The starting design is an 86-residue helical minibinder aimed at a bacterial pyridoxamine 5'-phosphate oxidase N-terminal domain-containing protein.

Target sequence: MDDLRSIYPEPTALAVAKQFDTLDDFARLFIARSPFLVMATADAAGNCDASPRGDAPGFVVVLDDRRLLIPDRPGNNRVDSLQNLAANPKLGLLFFVPGVLETLRVNGSATLVTDTATLGGLAAQDRLPKSALLVTVEEVFFHCGKSLKRSALWDPARHATPGEIPSLGRILARQTGRIGEQEAETRVAHAYEAHLY

Starting binder sequence: MDYKILIAIAFYQLYMLLDGNTSPDDYFEFSKLRDQAVEQVKSFEDFEKFIKLEEFKSFMSKFLGDPKNREVYKKFYNKIKKYFEQ

In silico complex, binder last:
């Protein structure tokens, strides 16, 4: 098979028409309600990274119809993302609103912001972020909710029971062999209590 | 720093901190007011004129009956004032 269209039909005219290059009112509202996104980056060789970003709803600031600010918060795996963006400024964002089946895809490019005045505007819990990403929007697309519906992602009855996935403390203790499970669990609990911001 | 960015952030966060901000139509109305503020406010004098506009006062009156929202508004006002004080 020489192309994907021998397997997959052409997208409908409606599906093609749903892709935009600016943020309309509906995309802006979705971002304003979103507490969570996945950020995809890649280095110059195409090695991908995907990492979560989460905060209070609307933590991603919509500046205008083409620009977003994403603050850095403690616990993000931004070192890998920042290294990738230095070599390849392209990124992909997938926004979620808990309880909503649809998602919002925003693709573009990003630069690092470190100026004190801008970062002061992004404080949360009286803590300044160390940096922010200024995203220039190139592509905007509302994604249908089929994957979230099939997975029942927002159904509390389908959530894992306590202990079904080992605690992060247990995982780290086993992986490193340097500290016991109790100490690792205490450190993780402290980080979640004291270092969210 | 570009005052447009600082004004955009401050107005956006004003709305996001208001208790009772769940209506889509209120968000659409606020988004228009914020875009207007970004274009019109180039000084603290411009800001003080903007917040006296009937559109803005009428919008904010939906929220300012709540003491929590009055405190949110006060912090927002002071943040903008600081931007222009050097």
């Amino acid at each position: 098979m020489d192309d994907l269209r021998s397997i997959y039909p052409e997208p409908t005219a409606l599906a093609v028409a749903k892709q935009f290059d600016t943020l309309d009112d509906f995309a802006r509202l979705f971002i304003a309600r979103s507490p969570f996104l996945v950020m995809a980056t890649a280095d110059a060789a195409g090695n991908c990274d995907a990492s979560p970003r989460g905060d209070a709803p609307g933590f991603v600031v919509v500046l205008d119809d083409r620009r977003l600010l994403i603050p850095d918060r403690p616990g993000n795996n931004r070192v890998d993302s920042l290294q990738n963006l230095a070599a390849n400024p392209k990124l992909g964002l997938l926004f979620f609103v808990p309880g909503v089946l649809e998602t919002l895809r925003v693709n573009g490019s990003a630069t690092l912001v470190t100026d004190t005045a801008t970062l002061g505007g992004l404080a949360a819990q009286d803590r300044l972020p160390k940096s922010a990403l200024l995203v220039t929007v190139e592509e905007v697309f509302f994604h249908c909710g089929k994957s979230l519906k099939r997975s029942a992602l927002w159904d509390p009855a389908r959530h894992a029971t306590p202990g079904e996935i080992p605690s992060l403390g247990r995982i780290l203790a086993r992986q490193t062999g340097r500290i016991g499970e109790q100490e690792a669990e205490t450190r993780v609990a402290h980080a979640y209590e004291a270092h969210l911001y | 720093m570009d005052y447009k960015i600082l004004i955009a952030i401050a107005f956006y966060q004003l709305y996001m901190l208001l208790d009772g901000n769940t209506s889509p139509d209120d968000y659409f109305e606020f988004s228009k007011l914020r875009d207007q503020a970004v274009e019109q406010v180039k000084s603290f004098e411009d800001f003080e004129k903007f917040i006296k506009l009937e559109e803005f006062k009428s919008f904010m009156s939906k929220f300012l009956g709540d003491p929590k929202n009055r405190e949110v508004y006060k912090k927002f006002y002071n943040k903008i004032k600081k931007y222009f004080e050097q």

The binder rests mainly on its first two helices. Helix 1 lies against the target's strand residues Val61 to Leu63 and reaches its Ala117 and Gly121. Helix 2 meets the target helix spanning Asp25 to Arg33, where binder Asp35 forms a salt bridge with target Arg28.

All structures and outcomes here come from computed predictions, not from measurements of binding. Each mutant is made from the running best and compared with it.

## Mutant 1: positions 34 and 54

What does Arg34→Lys/Glu54→Pro do? Binder Arg34, in helix 2, hydrogen bonds to the backbone of target Val62 and sits near the like-charged target Arg28. Binder Glu54, in helix 4, has no steady target contact.

Result: The pair is predicted to improve binding greatly and becomes the running best. Lys34 keeps the Val62 bond and adds one to the backbone of target Leu63, though it remains near Arg28. Pro54 makes no steady contact. The extra bond may help, but so might an indirect effect of proline on the fold.

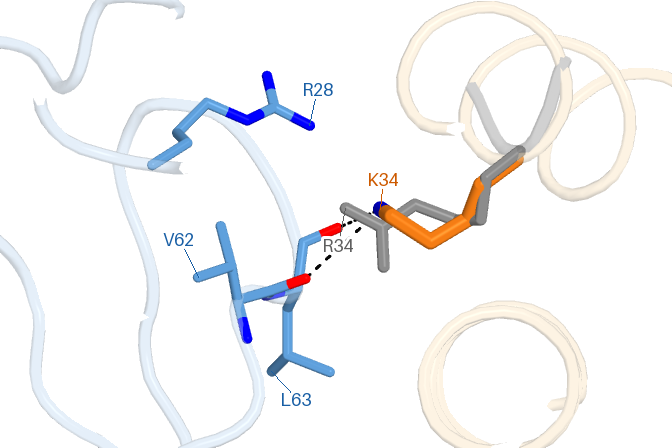
Arg34→Lys beside target Arg28, Val62 and Leu63, with the old side chain gray, the new one orange and target residues blue. Only one of the repeated predictions is pictured each time, with dashes for its possible hydrogen bonds; the text follows the consensus of the predictions, so the two can differ.

## Mutant 2: positions 5 and 28

How does Ile5→Phe/Phe28→Val fare? Binder Ile5, in helix 1, grazes target Leu63, Arg67 and Thr118. Binder Phe28, in helix 2, rests against target Asp25, Phe26 and Leu29.

Result: This mutant is predicted to be harmful. Phe5 packs against target Leu63, Arg67 and Leu134, while Val28 reaches only Asp25. Lost hydrophobic packing at 28 may outweigh the gain at 5, though neither mutation is tested alone.

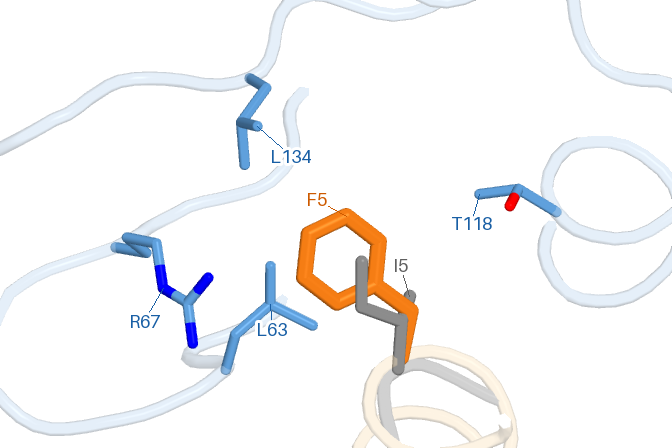
Ile5→Phe with target Leu63, Arg67, Thr118 and Leu134.

## Mutant 3: position 12

What follows from Tyr12→Leu? Binder Tyr12, in helix 1, touches target Ala32, Gly58, Val60, Val61 and Val62, and hydrogen bonds to the Val60 backbone.

Result: Leucine is predicted to impair binding. It touches only target Val62, probably because it lacks both the ring's reach and a polar group for the exposed backbone.

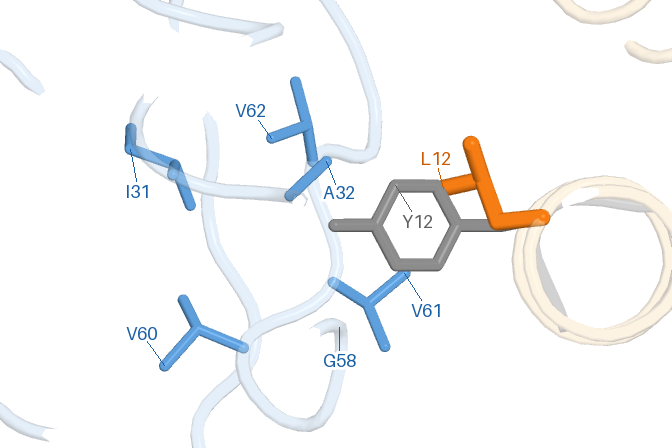
Tyr12→Leu with target Ala32, Gly58 and Val60 to Val62.

## Mutant 4: position 16

What is the effect of Met16→Asn? Binder Met16, in helix 1, lies against target Ala32 and Gly58.

Result: The mutation is predicted to be harmful. Asn16 trades that packing for a hydrogen bond to the Gly58 backbone, and binder Asn21 loses its bond to target Arg33. A short amide seems a poor substitute for methionine's nonpolar surface.

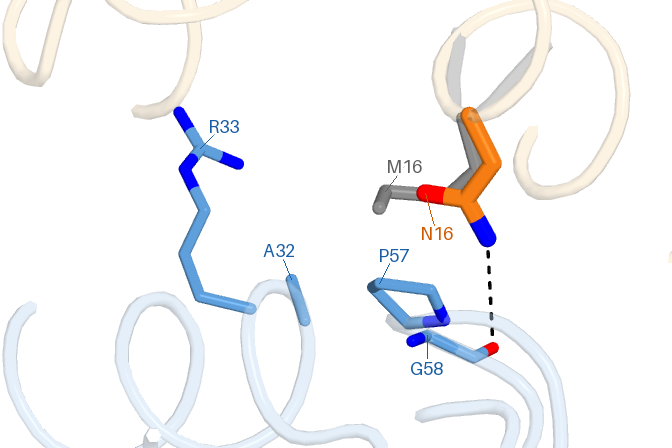
Met16→Asn with target Ala32, Arg33, Pro57 and Gly58.

## Mutant 5: position 34

How does Lys34→Gln compare? Binder Lys34 bonds to the backbone of target Val62 and Leu63, close to target Arg28.

Result: Glutamine is predicted to be helpful, and this mutant becomes the running best. Gln34 keeps only the Val62 bond, and binder Tyr27 and Ser31 lose their hydrogen bonds to Arg28. Removing a positive charge beside that arginine probably more than repays these losses.

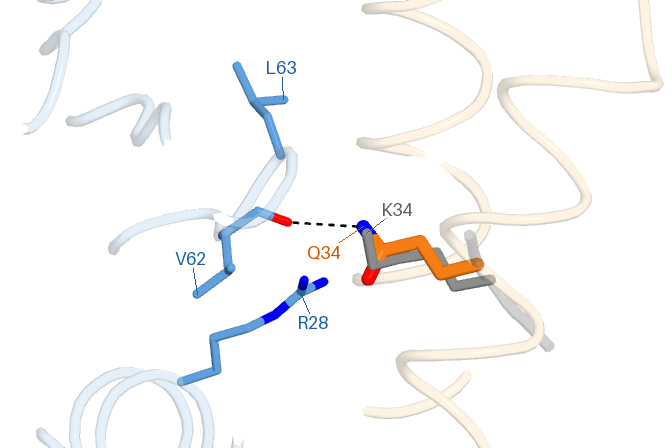
Lys34→Gln with target Arg28, Val62 and Leu63.

## Mutant 6: position 27

What happens with Tyr27→Ile? Binder Tyr27, in helix 2, spans target Arg28, Leu29 and Ala32.

Result: Binding is predicted to suffer. Ile27 retains only Leu29, and binder Tyr12 loses several contacts, although binder Ser31 now engages target Arg28. A flat ring probably covers this helix face better than a short, branched side chain.

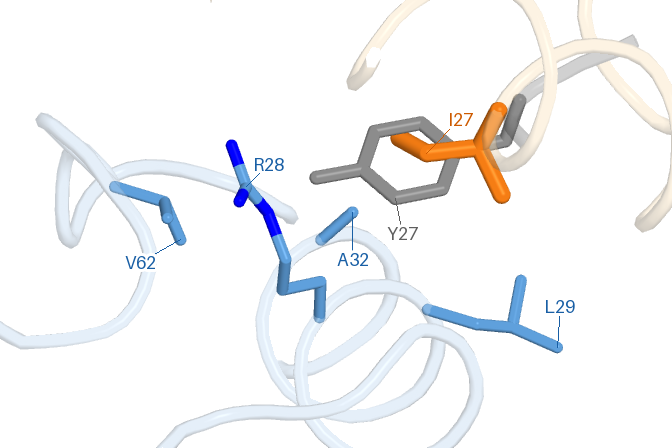
Tyr27→Ile with target Arg28, Leu29, Ala32 and Val62.

## Mutant 7: positions 5 and 28

What does Ile5→Asp/Phe28→Lys do? Binder Ile5 lightly touches target Leu63, Arg67 and Thr118, while binder Phe28 covers target Asp25, Phe26 and Leu29.

Result: Together they are predicted to impair binding. Asp5 forms a salt bridge with Arg67 and Lys28 forms one with Asp25, but the packing on Phe26 and Leu29 disappears. Ion pairs, which compete with water, may not make up for that nonpolar contact.

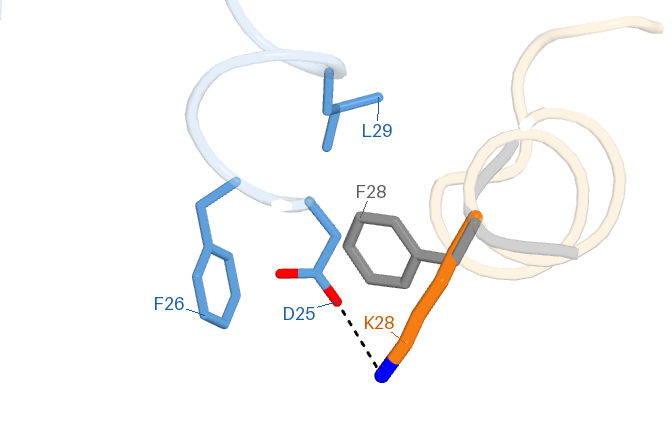
Phe28→Lys with target Asp25, Phe26 and Leu29.

## Mutant 8: position 24

How does Pro24→Leu turn out? Binder Pro24, early in helix 2, sits against target Leu29.

Result: Leucine is predicted to be harmful. It still touches Leu29, and new hydrogen bonds appear elsewhere, so the contacts do not explain the outcome. Proline's rigidity may help set the start of the helix.

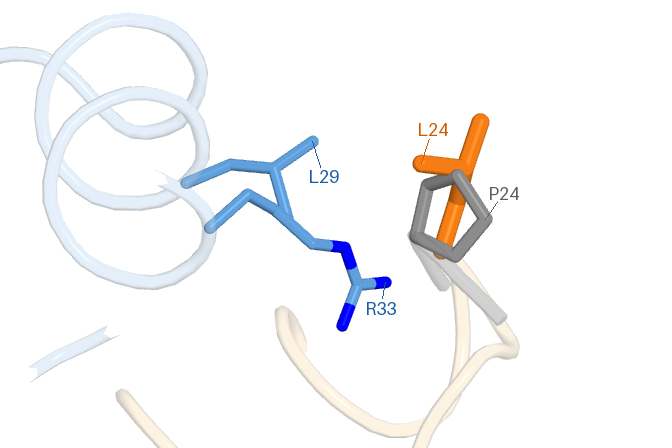
Pro24→Leu with target Leu29 and Arg33.

## Mutant 9: positions 5 and 6

What comes of Ile5→Tyr/Leu6→Thr? In helix 1, binder Ile5 skims target Leu63, Arg67 and Thr118, and binder Leu6 rests on target Ala117.

Result: The combination is predicted to impair binding. Tyr5 packs against target Leu63, Arg67 and Leu134, but Thr6 has no steady contact, and binder Met1 also leaves Ala117. Uncovering Ala117 is one possible cause, though the ring at 5 could also be responsible.

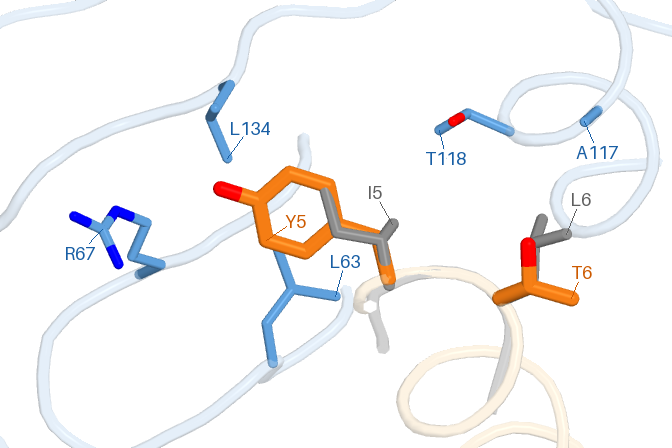
Ile5→Tyr/Leu6→Thr with target Leu63, Arg67, Ala117, Thr118 and Leu134.

## Mutant 10: position 12

What is the effect of Tyr12→Glu? Binder Tyr12 sits among target Ala32, Gly58 and Val60 to Val62, bonding to the Val60 backbone.

Result: Glutamate is predicted to be very harmful. Only a contact with Val61 survives. A negative charge probably suits these nonpolar groups and backbone carbonyls even less than leucine does.

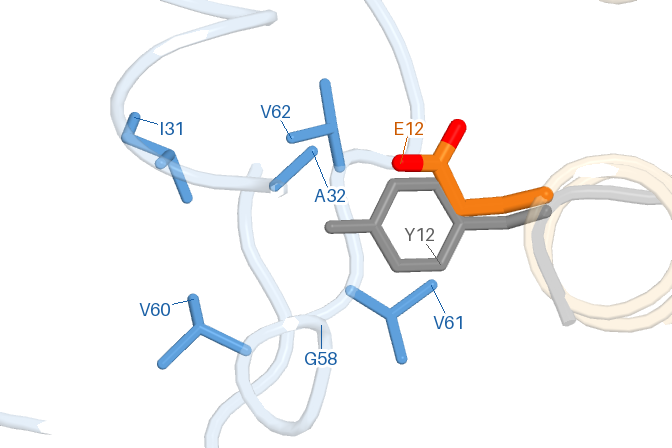
Tyr12→Glu with target Ala32, Gly58 and Val60 to Val62.

## Mutant 11: position 28

How does Phe28→Met fare? The ring of binder Phe28 contacts target Asp25, Phe26 and Leu29.

Result: Methionine is predicted to be harmless, but offers no clear gain and is not kept. It reaches the same target residues, suggesting that this site needs a large hydrophobic group, not necessarily an aromatic one.

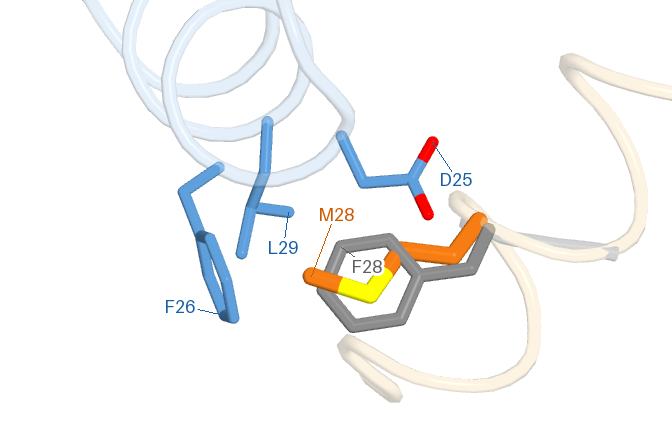
Phe28→Met with target Asp25, Phe26 and Leu29.

## Mutant 12: position 15

What does Tyr15→Leu do? Binder Tyr15, in helix 1, just brushes target Arg33.

Result: Predicted binding is about the same, and the running best stands. Leu15 has no steady target contact, and a few contacts shift elsewhere. The tyrosine probably contributes little.

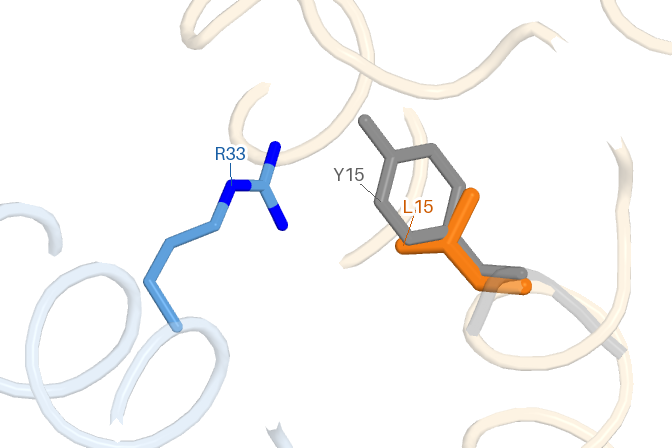
Tyr15→Leu with target Arg33.

## Mutant 13: positions 28 and 34

What follows from Phe28→Asn/Gln34→Met? Binder Phe28 lies on target Asp25, Phe26 and Leu29, and binder Gln34 bonds to the backbone of target Val62.

Result: This pair is predicted to impair binding severely. Asn28 touches only Asp25, while Met34 loses the hydrogen bond and merely grazes target Arg28, Val62 and Leu63. Both sites probably receive unsuitable chemistry, though their shares of the loss cannot be separated.

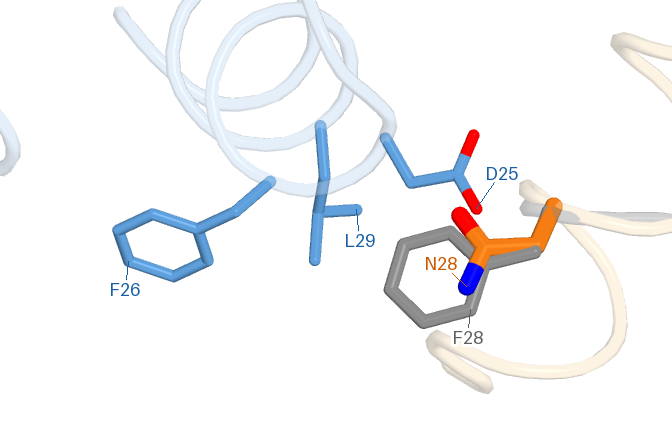
Phe28→Asn with target Asp25, Phe26 and Leu29.

## Mutant 14: position 19

What happens with Asp19→Glu? Binder Asp19, in the loop after helix 1, makes no lasting contact with the target.

Result: The swap is predicted to be harmless and is not carried forward. Glu19 keeps the charge and also stays clear of the target, which likely explains the lack of effect.

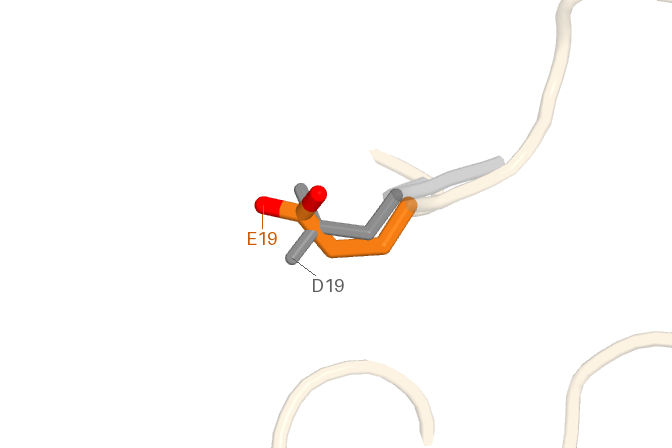
Asp19→Glu, with no target residue close enough to draw.

## Mutant 15: positions 15 and 80

How does Tyr15→Phe/Ile80→Val compare? Binder Tyr15 grazes target Arg33, and binder Ile80, in helix 5, has no steady target contact.

Result: Little change in binding is predicted, so neither mutation is kept. Phe15 still grazes Arg33 and Val80 remains off the interface. Both are conservative changes that seem to disturb little.

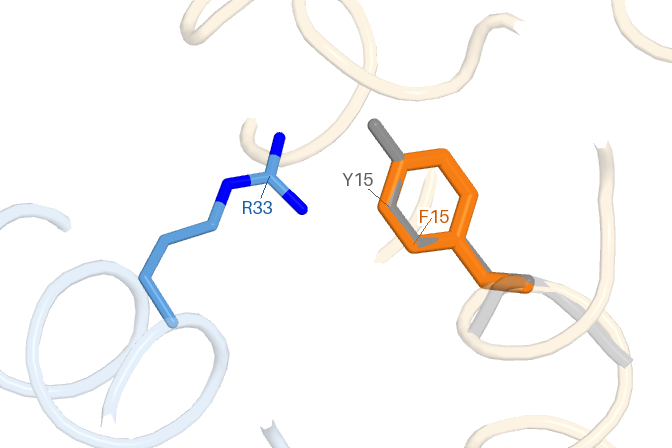
Tyr15→Phe with target Arg33.

## Mutant 16: positions 9 and 28

What does Ile9→Tyr/Phe28→Arg do? Binder Ile9, in helix 1, nestles against target Leu69, Gly121 and Leu122. Binder Phe28 covers target Asp25, Phe26 and Leu29.

Result: The mutant is predicted to be strongly harmful. Tyr9 touches target Val61 and Leu122 and bonds to the Leu122 backbone, but leaves Leu69 and Gly121. Binder Gln13 also loses its bond to the Gly121 backbone. Arg28 on the binder forms a salt bridge with Asp25 but abandons Phe26 and Leu29. Disrupted packing at either site, or both, is the likely cause.

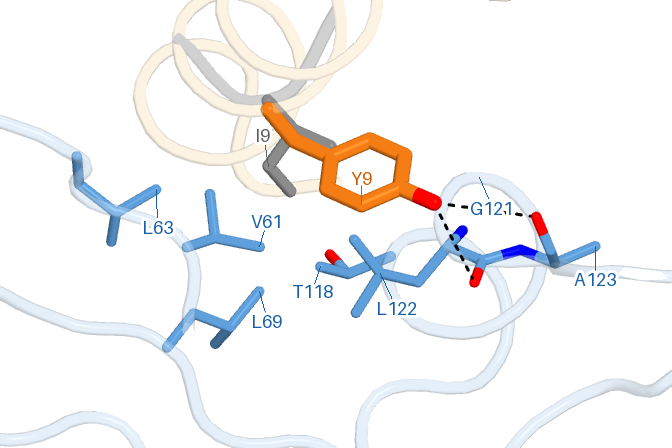
Ile9→Tyr with target Val61, Leu69, Gly121 and Leu122.

## Mutant 17: positions 12 and 27

What comes of Tyr12→His/Tyr27→Phe? Binder Tyr12 contacts target Ala32, Gly58 and Val60 to Val62, bonding to the Val60 backbone. Binder Tyr27 lies across target Arg28, Leu29 and Ala32.

Result: The pair is predicted to be harmless, leaving the running best in place. His12 touches Val61 and bonds to the Gly58 backbone, while Phe27 keeps the tyrosine's packing. A ring that donates a hydrogen bond may suffice at 12, and the hydroxyl at 27 appears dispensable.

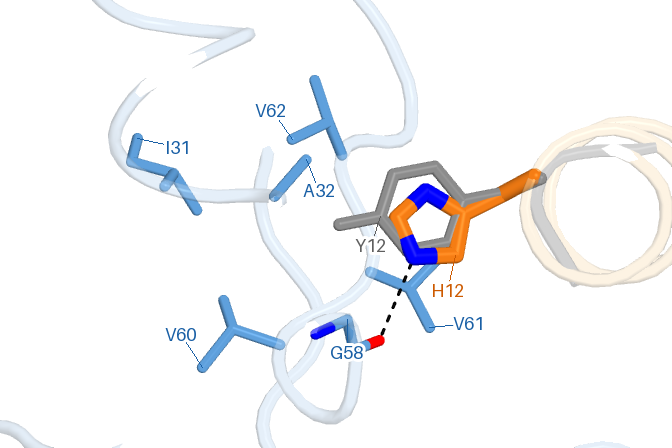
Tyr12→His with target Ala32, Gly58 and Val60 to Val62.

## Mutant 18: position 52

What is the effect of Lys52→Glu? Binder Lys52, in helix 3, has no steady target contact.

Result: The charge reversal is predicted to be neutral and is not kept. Glu52 is probably too far from the target to matter.

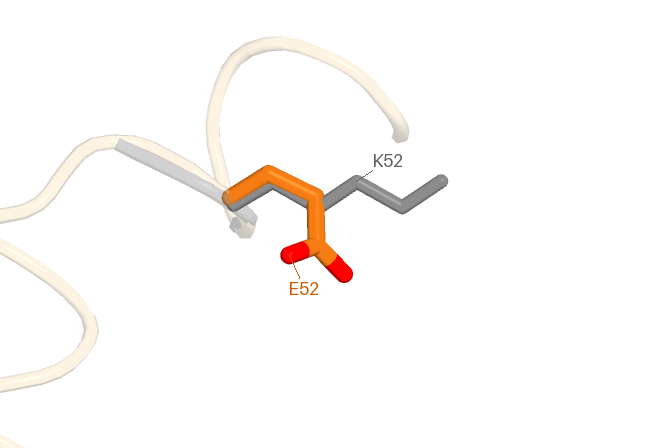
Lys52→Glu, with no target residue close enough to draw.

## What the target wants

The overall best is mutant 5, which differs from the start by Arg34→Gln/Glu54→Pro. It is predicted to bind far better, with a confidently modelled interface.

Final binder sequence: MDYKILIAIAFYQLYMLLDGNTSPDDYFEFSKLQDQAVEQVKSFEDFEKFIKLPEFKSFMSKFLGDPKNREVYKKFYNKIKKYFEQ

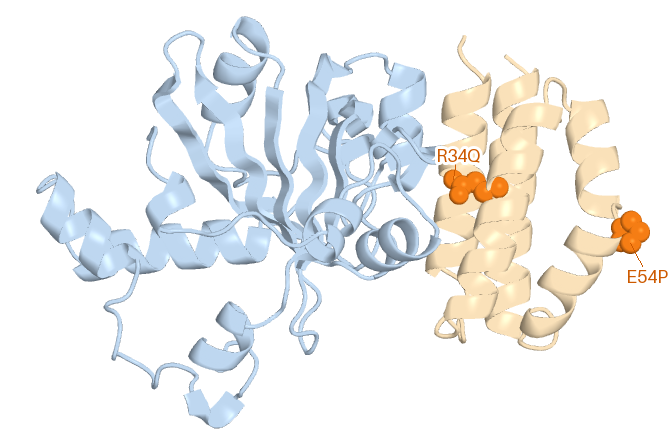
The final complex, with the target pale blue, the binder pale orange and side chains that differ from the start as orange spheres.

On binder helix 1, the predictions favor a hydrogen-bonding ring at 12, facing target Gly58 to Val62, and nonpolar methionine at 16, against target Ala32. Leu6 and Ile9 also seem worth keeping, though they are changed only in double mutants.

On helix 2, they favor proline at 24, an aromatic ring at 27, and phenylalanine or methionine at 28, together covering the target helix around Leu29. Position 34 does best with a neutral donor to the backbone of target Val62. Binder Pro54 is retained, but its own contribution is unknown, while positions 15, 19, 52 and 80 tolerate the changes tried.

The predictions argue against leucine or especially glutamate at 12, a positive charge at 34 beside target Arg28, and giving up hydrophobic packing for a salt bridge or a lone hydrogen bond.